The starting design is a 93-residue minibinder directed at a DUF6314 domain-containing protein from Frigoribacterium.

Target sequence: MDTLALLLGRWRVERRVLDHRTGDETVFAGTAVVEEARSGSAPGATYVEDGELSRGEHRSPAGRRLTYHPRPDGALDVRFADGRRFVDLDLRSGAWEAHHPCAPDSYLVETEVVSPTSFVERWTVRGPAKSYDATTTYTRTP

Starting design: MEIEFKSVEEKIEALKKLGLKPELLIKVKIALSHDLEPGEEMQEIIVENVIEKKGQAEQLRKAFEEFKKSEKFKEGSFSNFLSFLVKVVRKNR

Modelled complex:
Amino acid sequence: MDTLALLLGRWRVERRVLDHRTGDETVFAGTAVVEEARSGSAPGATYVEDGELSRGEHRSPAGRRLTYHPRPDGALDVRFADGRRFVDLDLRSGAWEAHHPCAPDSYLVETEVVSPTSFVERWTVRGPAKSYDATTTYTRTP
Amino acid sequence: MEIEFKSVEEKIEALKKLGLKPELLIKVKIALSHDLEPGEEMQEIIVENVIEKKGQAEQLRKAFEEFKKSEKFKEGSFSNFLSFLVKVVRKNR
Repeated sequence: MDTLALLLGRWRVERRVLDHRTGDETVFAGTAVVEEARSGSAPGATYVEDGELSRGEHRSPAGRRLTYHPRPDGALDVRFADGRRFVDLDLRSGAWEAHHPCAPDSYLVETEVVSPTSFVERWTVRGPAKSYDATTTYTRTP
Repeated sequence: MEIEFKSVEEKIEALKKLGLKPELLIKVKIALSHDLEPGEEMQEIIVENVIEKKGQAEQLRKAFEEFKKSEKFKEGSFSNFLSFLVKVVRKNR
């Protein structure tokens, strides 16, 4: 299945984060919507995640925005909303690993397709002010 | 003058100077430390807290409505919001 076609739609997002600096576990629950978008004549998509972070009794609404840009080789360039590059992504074989060595932080992003309606993503993040592992489960919603 | 924030700590320090409540600082720090951005709902809460501490309600609410229409807001970056807020508070002190 084409990677963008797999990602299009609405997803329930559940994320668990272990912060190695504090030992704290943080949970995120929310939704993500991936929709086709055009910038001029260029096809692509937007990713908009909104939900709630919780750690103990603290609750905080938060989100994330990304854009997807198809490449001629069939992979996607994933960018922050301001256009800066993040990682690439290619799920045609069911799994993908990408590095973003953006000094001072380093990101390893591992994605695995579980089914046409479910995928899992792991972030391993290390830097002077960040050190955490995150596992996110995406489940397609109707 | 452009205001830039290079770290989570710089963003939290700026919010402290604006008088943000400790419980809101914790919420923002948790999000930023995990590469999430406090979005429109949290930004509104922050604006109202700053109004409570600094006044300028009419000016701040109007400015925030204009900010929400901008390309800077559409980027979704908390840095853009914080730069906007500091500039408005300084301008209207």

All structures and outcomes described here are computed predictions, and none has been tested experimentally.

The binder lays its second helix and the following loop across the target's strands. From the helix, Ile26, Lys27 and Ile30 meet the target between Arg55 and Ser60, while His34 hydrogen-bonds to target Asp19. In the loop, Asp35 makes polar contacts, Leu36 rests on a largely nonpolar patch, and Glu37 pairs its backbone with that of target Gly63. Glu41 and Met42 of the third helix lean on target Pro61. This design is the initial lead.

## Design 1: p.Leu36Ile

Binder Leu36 contacts target Phe28, Leu53, Ala62, Gly63 and Arg64. Applied to the current lead, p.Leu36Ile is predicted to disfavor binding, and it is not kept. Isoleucine loses Phe28 and Arg64, suggesting that a side chain branched nearer the backbone covers this patch less well.

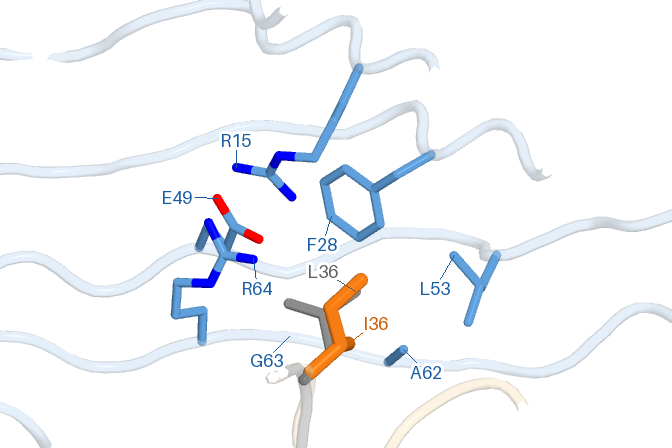
Close-up of p.Leu36Ile (old side chain gray, new orange), with target residues including Phe28, Leu53 and Arg64 in blue. Each close-up shows one of several predicted models, with close polar atoms joined by dashes; the discussion ignores those that don't recur across predictions.

## Design 2: p.Asp35Ser

Binder Asp35 hydrogen-bonds to target Tyr107 and Tyr132 and forms a salt bridge with Lys130. Per the model, binding after p.Asp35Ser moves sharply downward, so the lead stands. The binder can no longer be placed reliably. Serine, short and uncharged, probably cannot sustain the carboxylate's network.

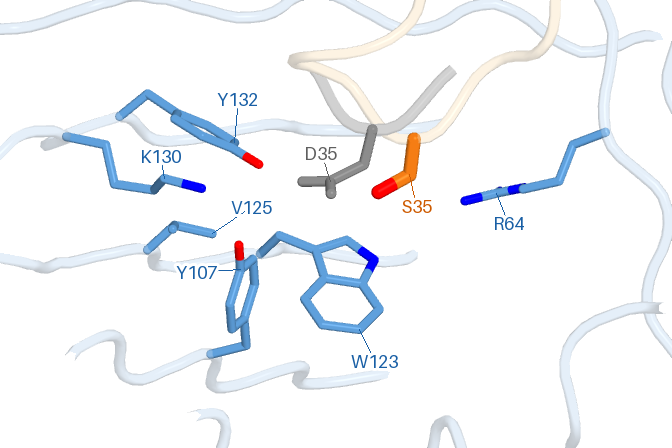
Substitution p.Asp35Ser, with target Tyr107, Lys130 and Tyr132.

## Design 3: p.Gly39Ser/p.Lys74Arg

Gly39, in the binder's loop, has no stable target contact, while Lys74, in the fifth helix, makes a backbone hydrogen bond with target Arg65. Following p.Gly39Ser/p.Lys74Arg, predicted binding is greatly enhanced, and this design becomes the current lead.

Ser39 lies against target Pro61 and Ala62 and forms a backbone-to-backbone hydrogen bond with Pro61, whereas Arg74 only grazes Arg65. Replacing a flexible glycine may settle the loop against the strand, although neither substitution is tested alone.

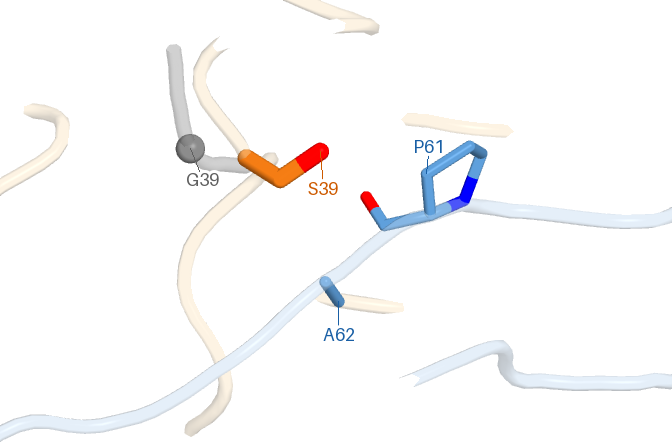
Substitution p.Gly39Ser, with target Pro61 and Ala62.

## Design 4: p.Leu36Tyr

In the current lead, Leu36 rests on target Phe28, Leu53, Ala62 and Arg64. The prediction is that p.Leu36Tyr renders the binder far less potent at binding, and it is discarded. Tyrosine keeps those neighbors, adds Gly63 and hydrogen-bonds to target Arg15, but binder Ile30 parts from target Leu53. Accommodating the hydroxyl may shift the helix at a cost that the new bond does not repay.

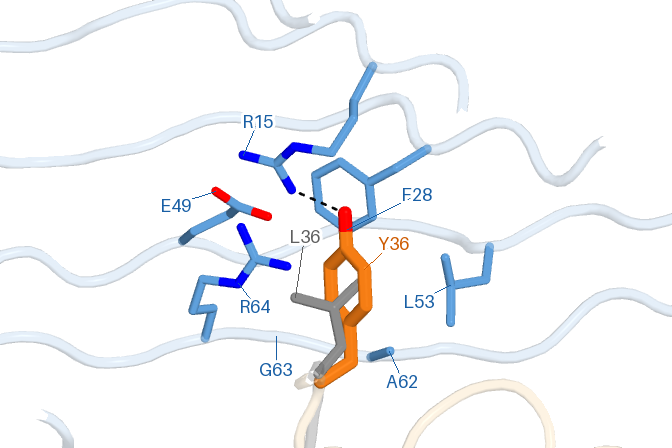
Substitution p.Leu36Tyr, with target Arg15, Phe28 and Leu53.

## Design 5: p.Pro38Val

Pro38, in the binder's loop, only brushes target Pro61 and Ala62. What p.Pro38Val does, in the model, is reduce binding greatly, so proline stays. Valine finds no lasting contact, and backbone hydrogen bonds from binder Ser39 to target Pro61 and from binder Lys27 to target Ser60 disappear. Proline's ring probably shapes the loop for its neighbors.

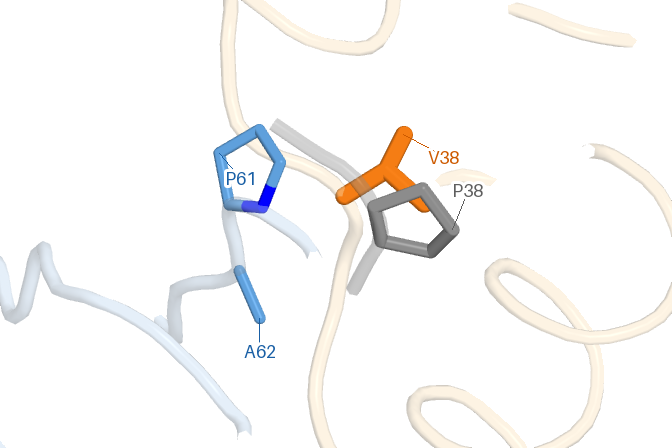
Substitution p.Pro38Val, with target Pro61 and Ala62.

## Design 6: p.Ser39Trp

Binder Ser39 sits against target Pro61 and Ala62. Upon p.Ser39Trp, the complex is expected to form far less readily, and serine is retained. Tryptophan contacts target Asp50 and Arg65 instead, giving up the backbone bond to Pro61. Its bulk appears incompatible with the loop's close approach to the strand.

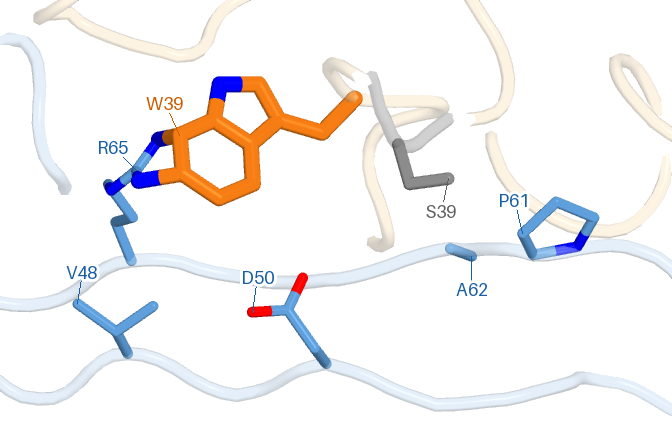
Substitution p.Ser39Trp, with target Asp50, Pro61, Ala62 and Arg65.

## Design 7: p.Ser33Asp

Ser33, late in the binder's second helix, makes marginal contact with target Lys130 and Tyr132. Applied to the current lead, p.Ser33Asp favors predicted binding and is carried forward. Asp33 forms a salt bridge with target Arg21. This attraction seems to outweigh two new like-charge approaches, binder Asp33 to target Asp19 and binder Lys29 to target Arg21.

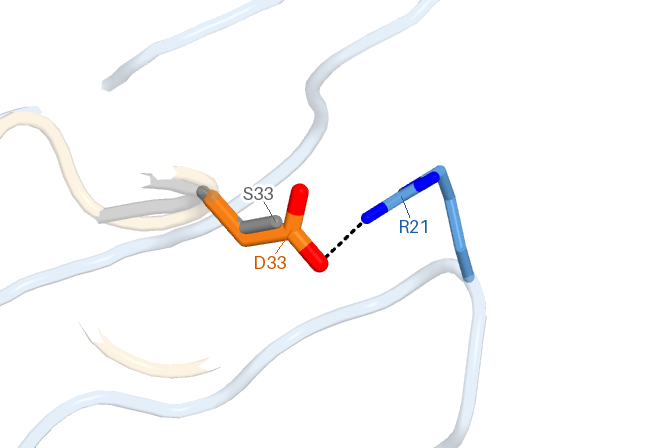
Substitution p.Ser33Asp, with target Arg21.

## Design 8: p.Ile26Lys/p.Leu36Tyr

Binder Ile26 leans on target His58, and Leu36 covers the patch around target Phe28 and Leu53. Modelled binding after p.Ile26Lys/p.Leu36Tyr moves steeply downward, and the pair is dropped. Lys26 scarcely reaches His58, Tyr36 again bonds to target Arg15, and binder Ile30 again loses Leu53. Tyrosine alone was costly in Design 4, so the lysine's share is unknown.

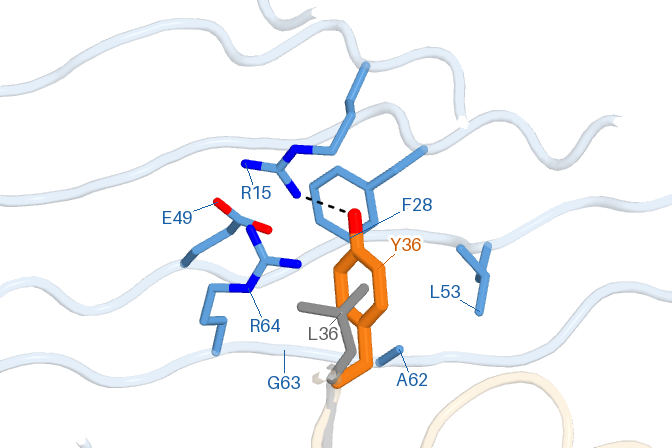
Substitution p.Leu36Tyr, with target Arg15, Phe28, Leu53 and Arg64.

## Design 9: p.Ile26Val

Binder Ile26 has target His58 as its only steady partner. Following p.Ile26Val, computed binding is essentially unaltered, and the lead keeps isoleucine. Valine preserves the His58 contact, so the extra carbon appears dispensable.

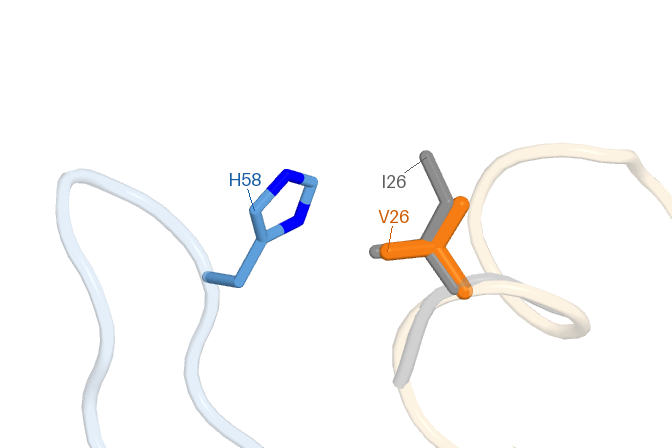
Substitution p.Ile26Val, with target His58.

## Design 10: p.Val28Ala

Val28, in the binder's second helix, only skims target Ser60. By prediction, p.Val28Ala renders the binder less potent at binding, and it is not adopted. Alanine skims Ser60 too, but binder His34 loses a backbone hydrogen bond with target Tyr132, and binder Asp35 lies less snugly against target Lys130. Local contacts do not explain the result; valine may help support the helix.

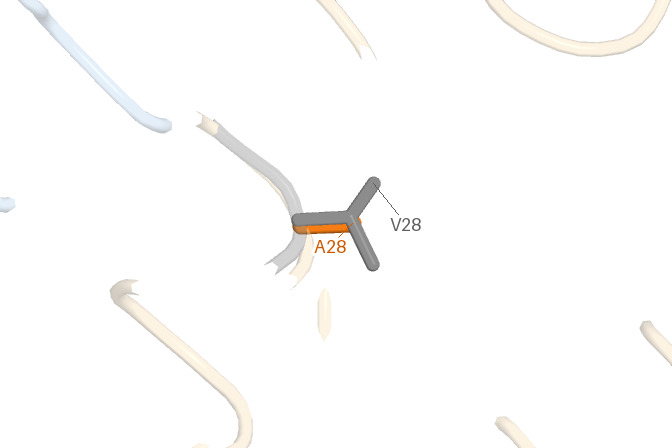
Substitution p.Val28Ala, with no target residue near enough to be drawn.

## Design 11: p.His34Gln/p.Asp35Trp

Binder His34 engages target Val17, Asp19 and Tyr132, while Asp35 engages target Tyr107, Lys130 and Tyr132. What p.His34Gln/p.Asp35Trp does is cut predicted binding severely, leaving the lead in place. No reliable arrangement of the complex emerges. Loss of the polar network is a likely cause, though the two substitutions' effects cannot be separated.

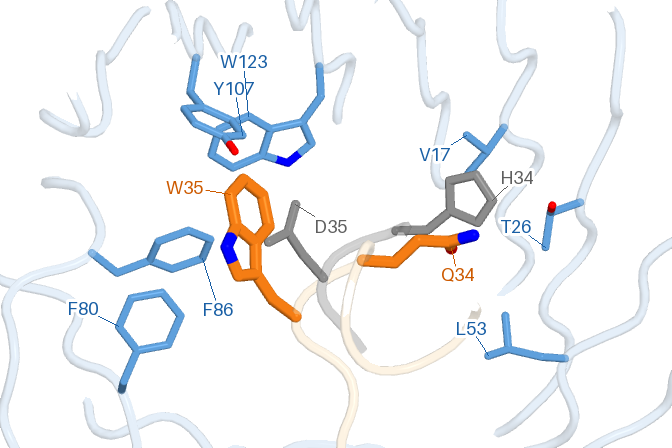
Substitutions p.His34Gln/p.Asp35Trp, with target Val17, Phe86, Tyr107 and Trp123.

## Design 12: p.Glu23Asp

Glu23, in the binder's second helix, has no persistent partner on the target. Upon p.Glu23Asp, the complex is predicted to form about as readily, and the lead is unchanged. Aspartate keeps the charge and just grazes target His58, consistent with a peripheral position.

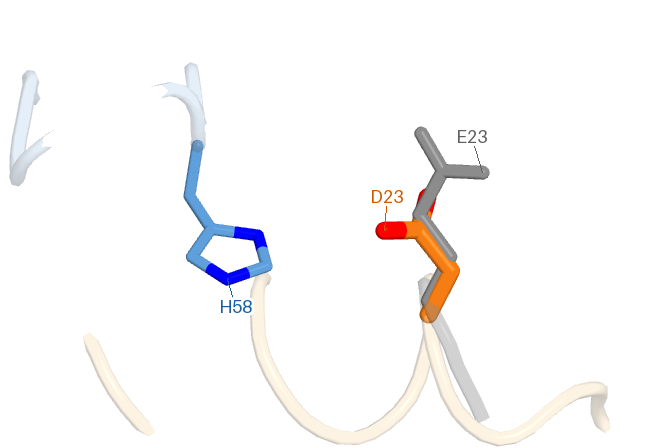
Substitution p.Glu23Asp, with target His58.

## Design 13: p.Asp35Phe

The carboxylate of binder Asp35 links target Tyr107, Tyr132 and Lys130. Applied to the current lead, p.Asp35Phe strongly disfavors modelled binding and is set aside. Phenylalanine nestles among target Phe80, Phe86, His100 and Tyr107, but the salt bridge and tyrosine hydrogen bonds vanish, as does the bond from binder His34 to target Asp19. Aromatic packing apparently cannot replace these polar interactions.

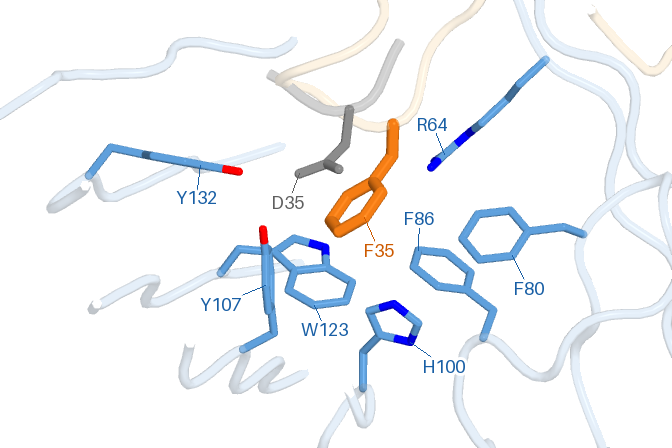
Substitution p.Asp35Phe, with target Phe80, Phe86, His100 and Tyr107.

## Design 14: p.Leu36Trp/p.Met42Val

Binder Leu36 touches target Phe28, Leu53, Ala62 and Arg64, and binder Met42 touches target Pro61. Per the model, binding after p.Leu36Trp/p.Met42Val moves neither up nor down appreciably, so the lead remains.

Trp36 loses Arg64 but spreads onto target Arg15, Val17, Thr26 and Gly63 and hydrogen-bonds to Glu49, while Val42 still meets Pro61. Size alone therefore seems not to explain tyrosine's result, although the two substitutions here could offset each other.

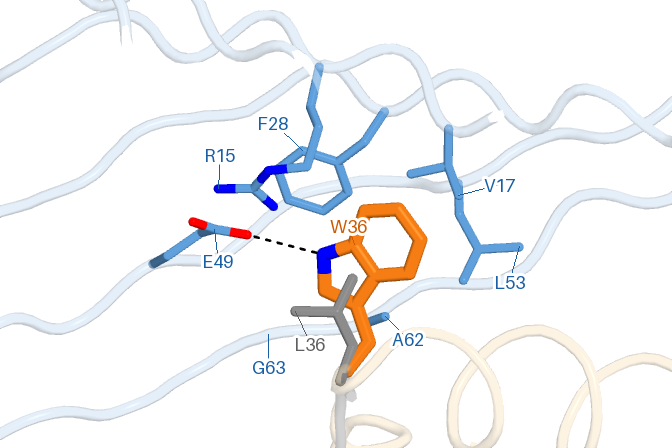
Substitution p.Leu36Trp, with target Arg15, Val17, Phe28 and Glu49.

## Design 15: p.Asp35Trp/p.Leu36Ala

Binder Asp35 holds target Tyr107, Lys130 and Tyr132, and Leu36 covers target Phe28 and Leu53. Following p.Asp35Trp/p.Leu36Ala, expected binding is greatly reduced, and neither substitution is kept. The model finds no dependable placement for the binder, plausibly because a charged anchor and a nonpolar one are removed together.

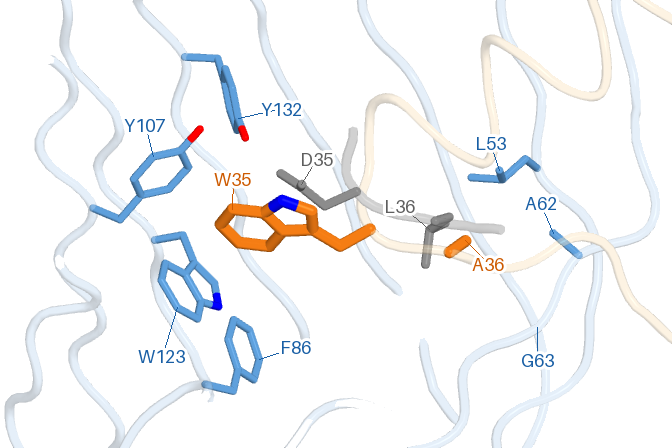
Substitutions p.Asp35Trp/p.Leu36Ala, with target Leu53, Tyr107, Trp123 and Tyr132.

## Design 16: p.Ile30Tyr

Ile30, in the binder's second helix, fits against target Leu53, Arg55 and His58. In the model, p.Ile30Tyr renders the binder much less potent at binding, and isoleucine stays. Tyrosine keeps Arg55 and hydrogen-bonds to target Thr26, but leaves Leu53 and His58. Binder Ile26 also loses His58, suggesting that the larger ring displaces the helix.

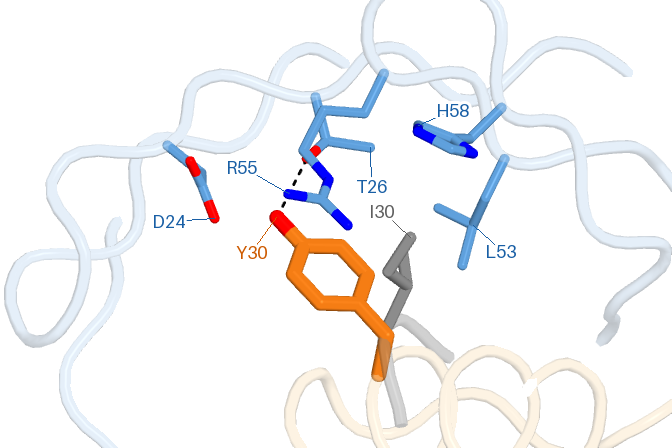
Substitution p.Ile30Tyr, with target Thr26, Leu53, Arg55 and His58.

## The resulting design and the target's preferences

The best design overall is Design 7, which carries p.Ser33Asp/p.Gly39Ser/p.Lys74Arg. It is predicted to bind far better than the starting design, with a confidently modelled interface.

Final sequence: MEIEFKSVEEKIEALKKLGLKPELLIKVKIALDHDLEPSEEMQEIIVENVIEKKGQAEQLRKAFEEFKKSEKFREGSFSNFLSFLVKVVRKNR

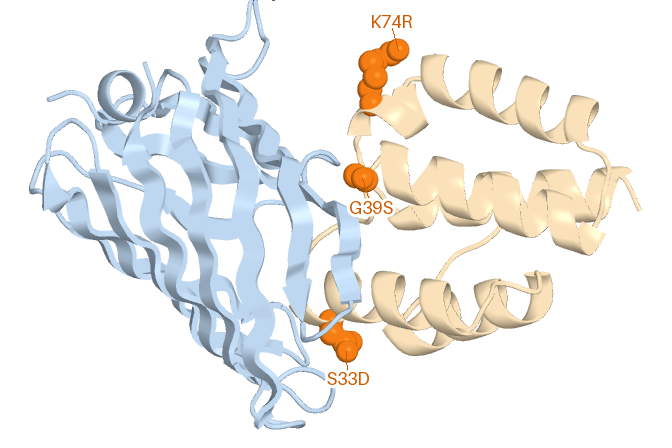
The whole final complex, with the target pale blue, the binder pale orange and the side chains changed by p.Ser33Asp/p.Gly39Ser/p.Lys74Arg as orange spheres.

The predictions favor a binder with polar and nonpolar anchors side by side. On the polar side, Asp35 supplies a carboxylate for target Tyr107, Lys130 and Tyr132, His34 bonds to target Asp19, and Asp33 pairs with target Arg21. On the nonpolar side, Ile30 and Leu36 flank target Leu53. Tryptophan is tolerated at binder position 36, at least alongside Val42, and positions 23 and 26 accept conservative changes.

They also favor a loop that lies close along target Pro61 to Gly63, with proline at binder position 38 and a small residue, serine, at 39. They argue against replacing binder Asp35, and against tyrosine at 30 or 36, isoleucine at 36, tryptophan at 39 and alanine at 28. New contacts from a larger side chain count for little in these predictions when they come at the expense of the Asp35 network or the loop's backbone pairing.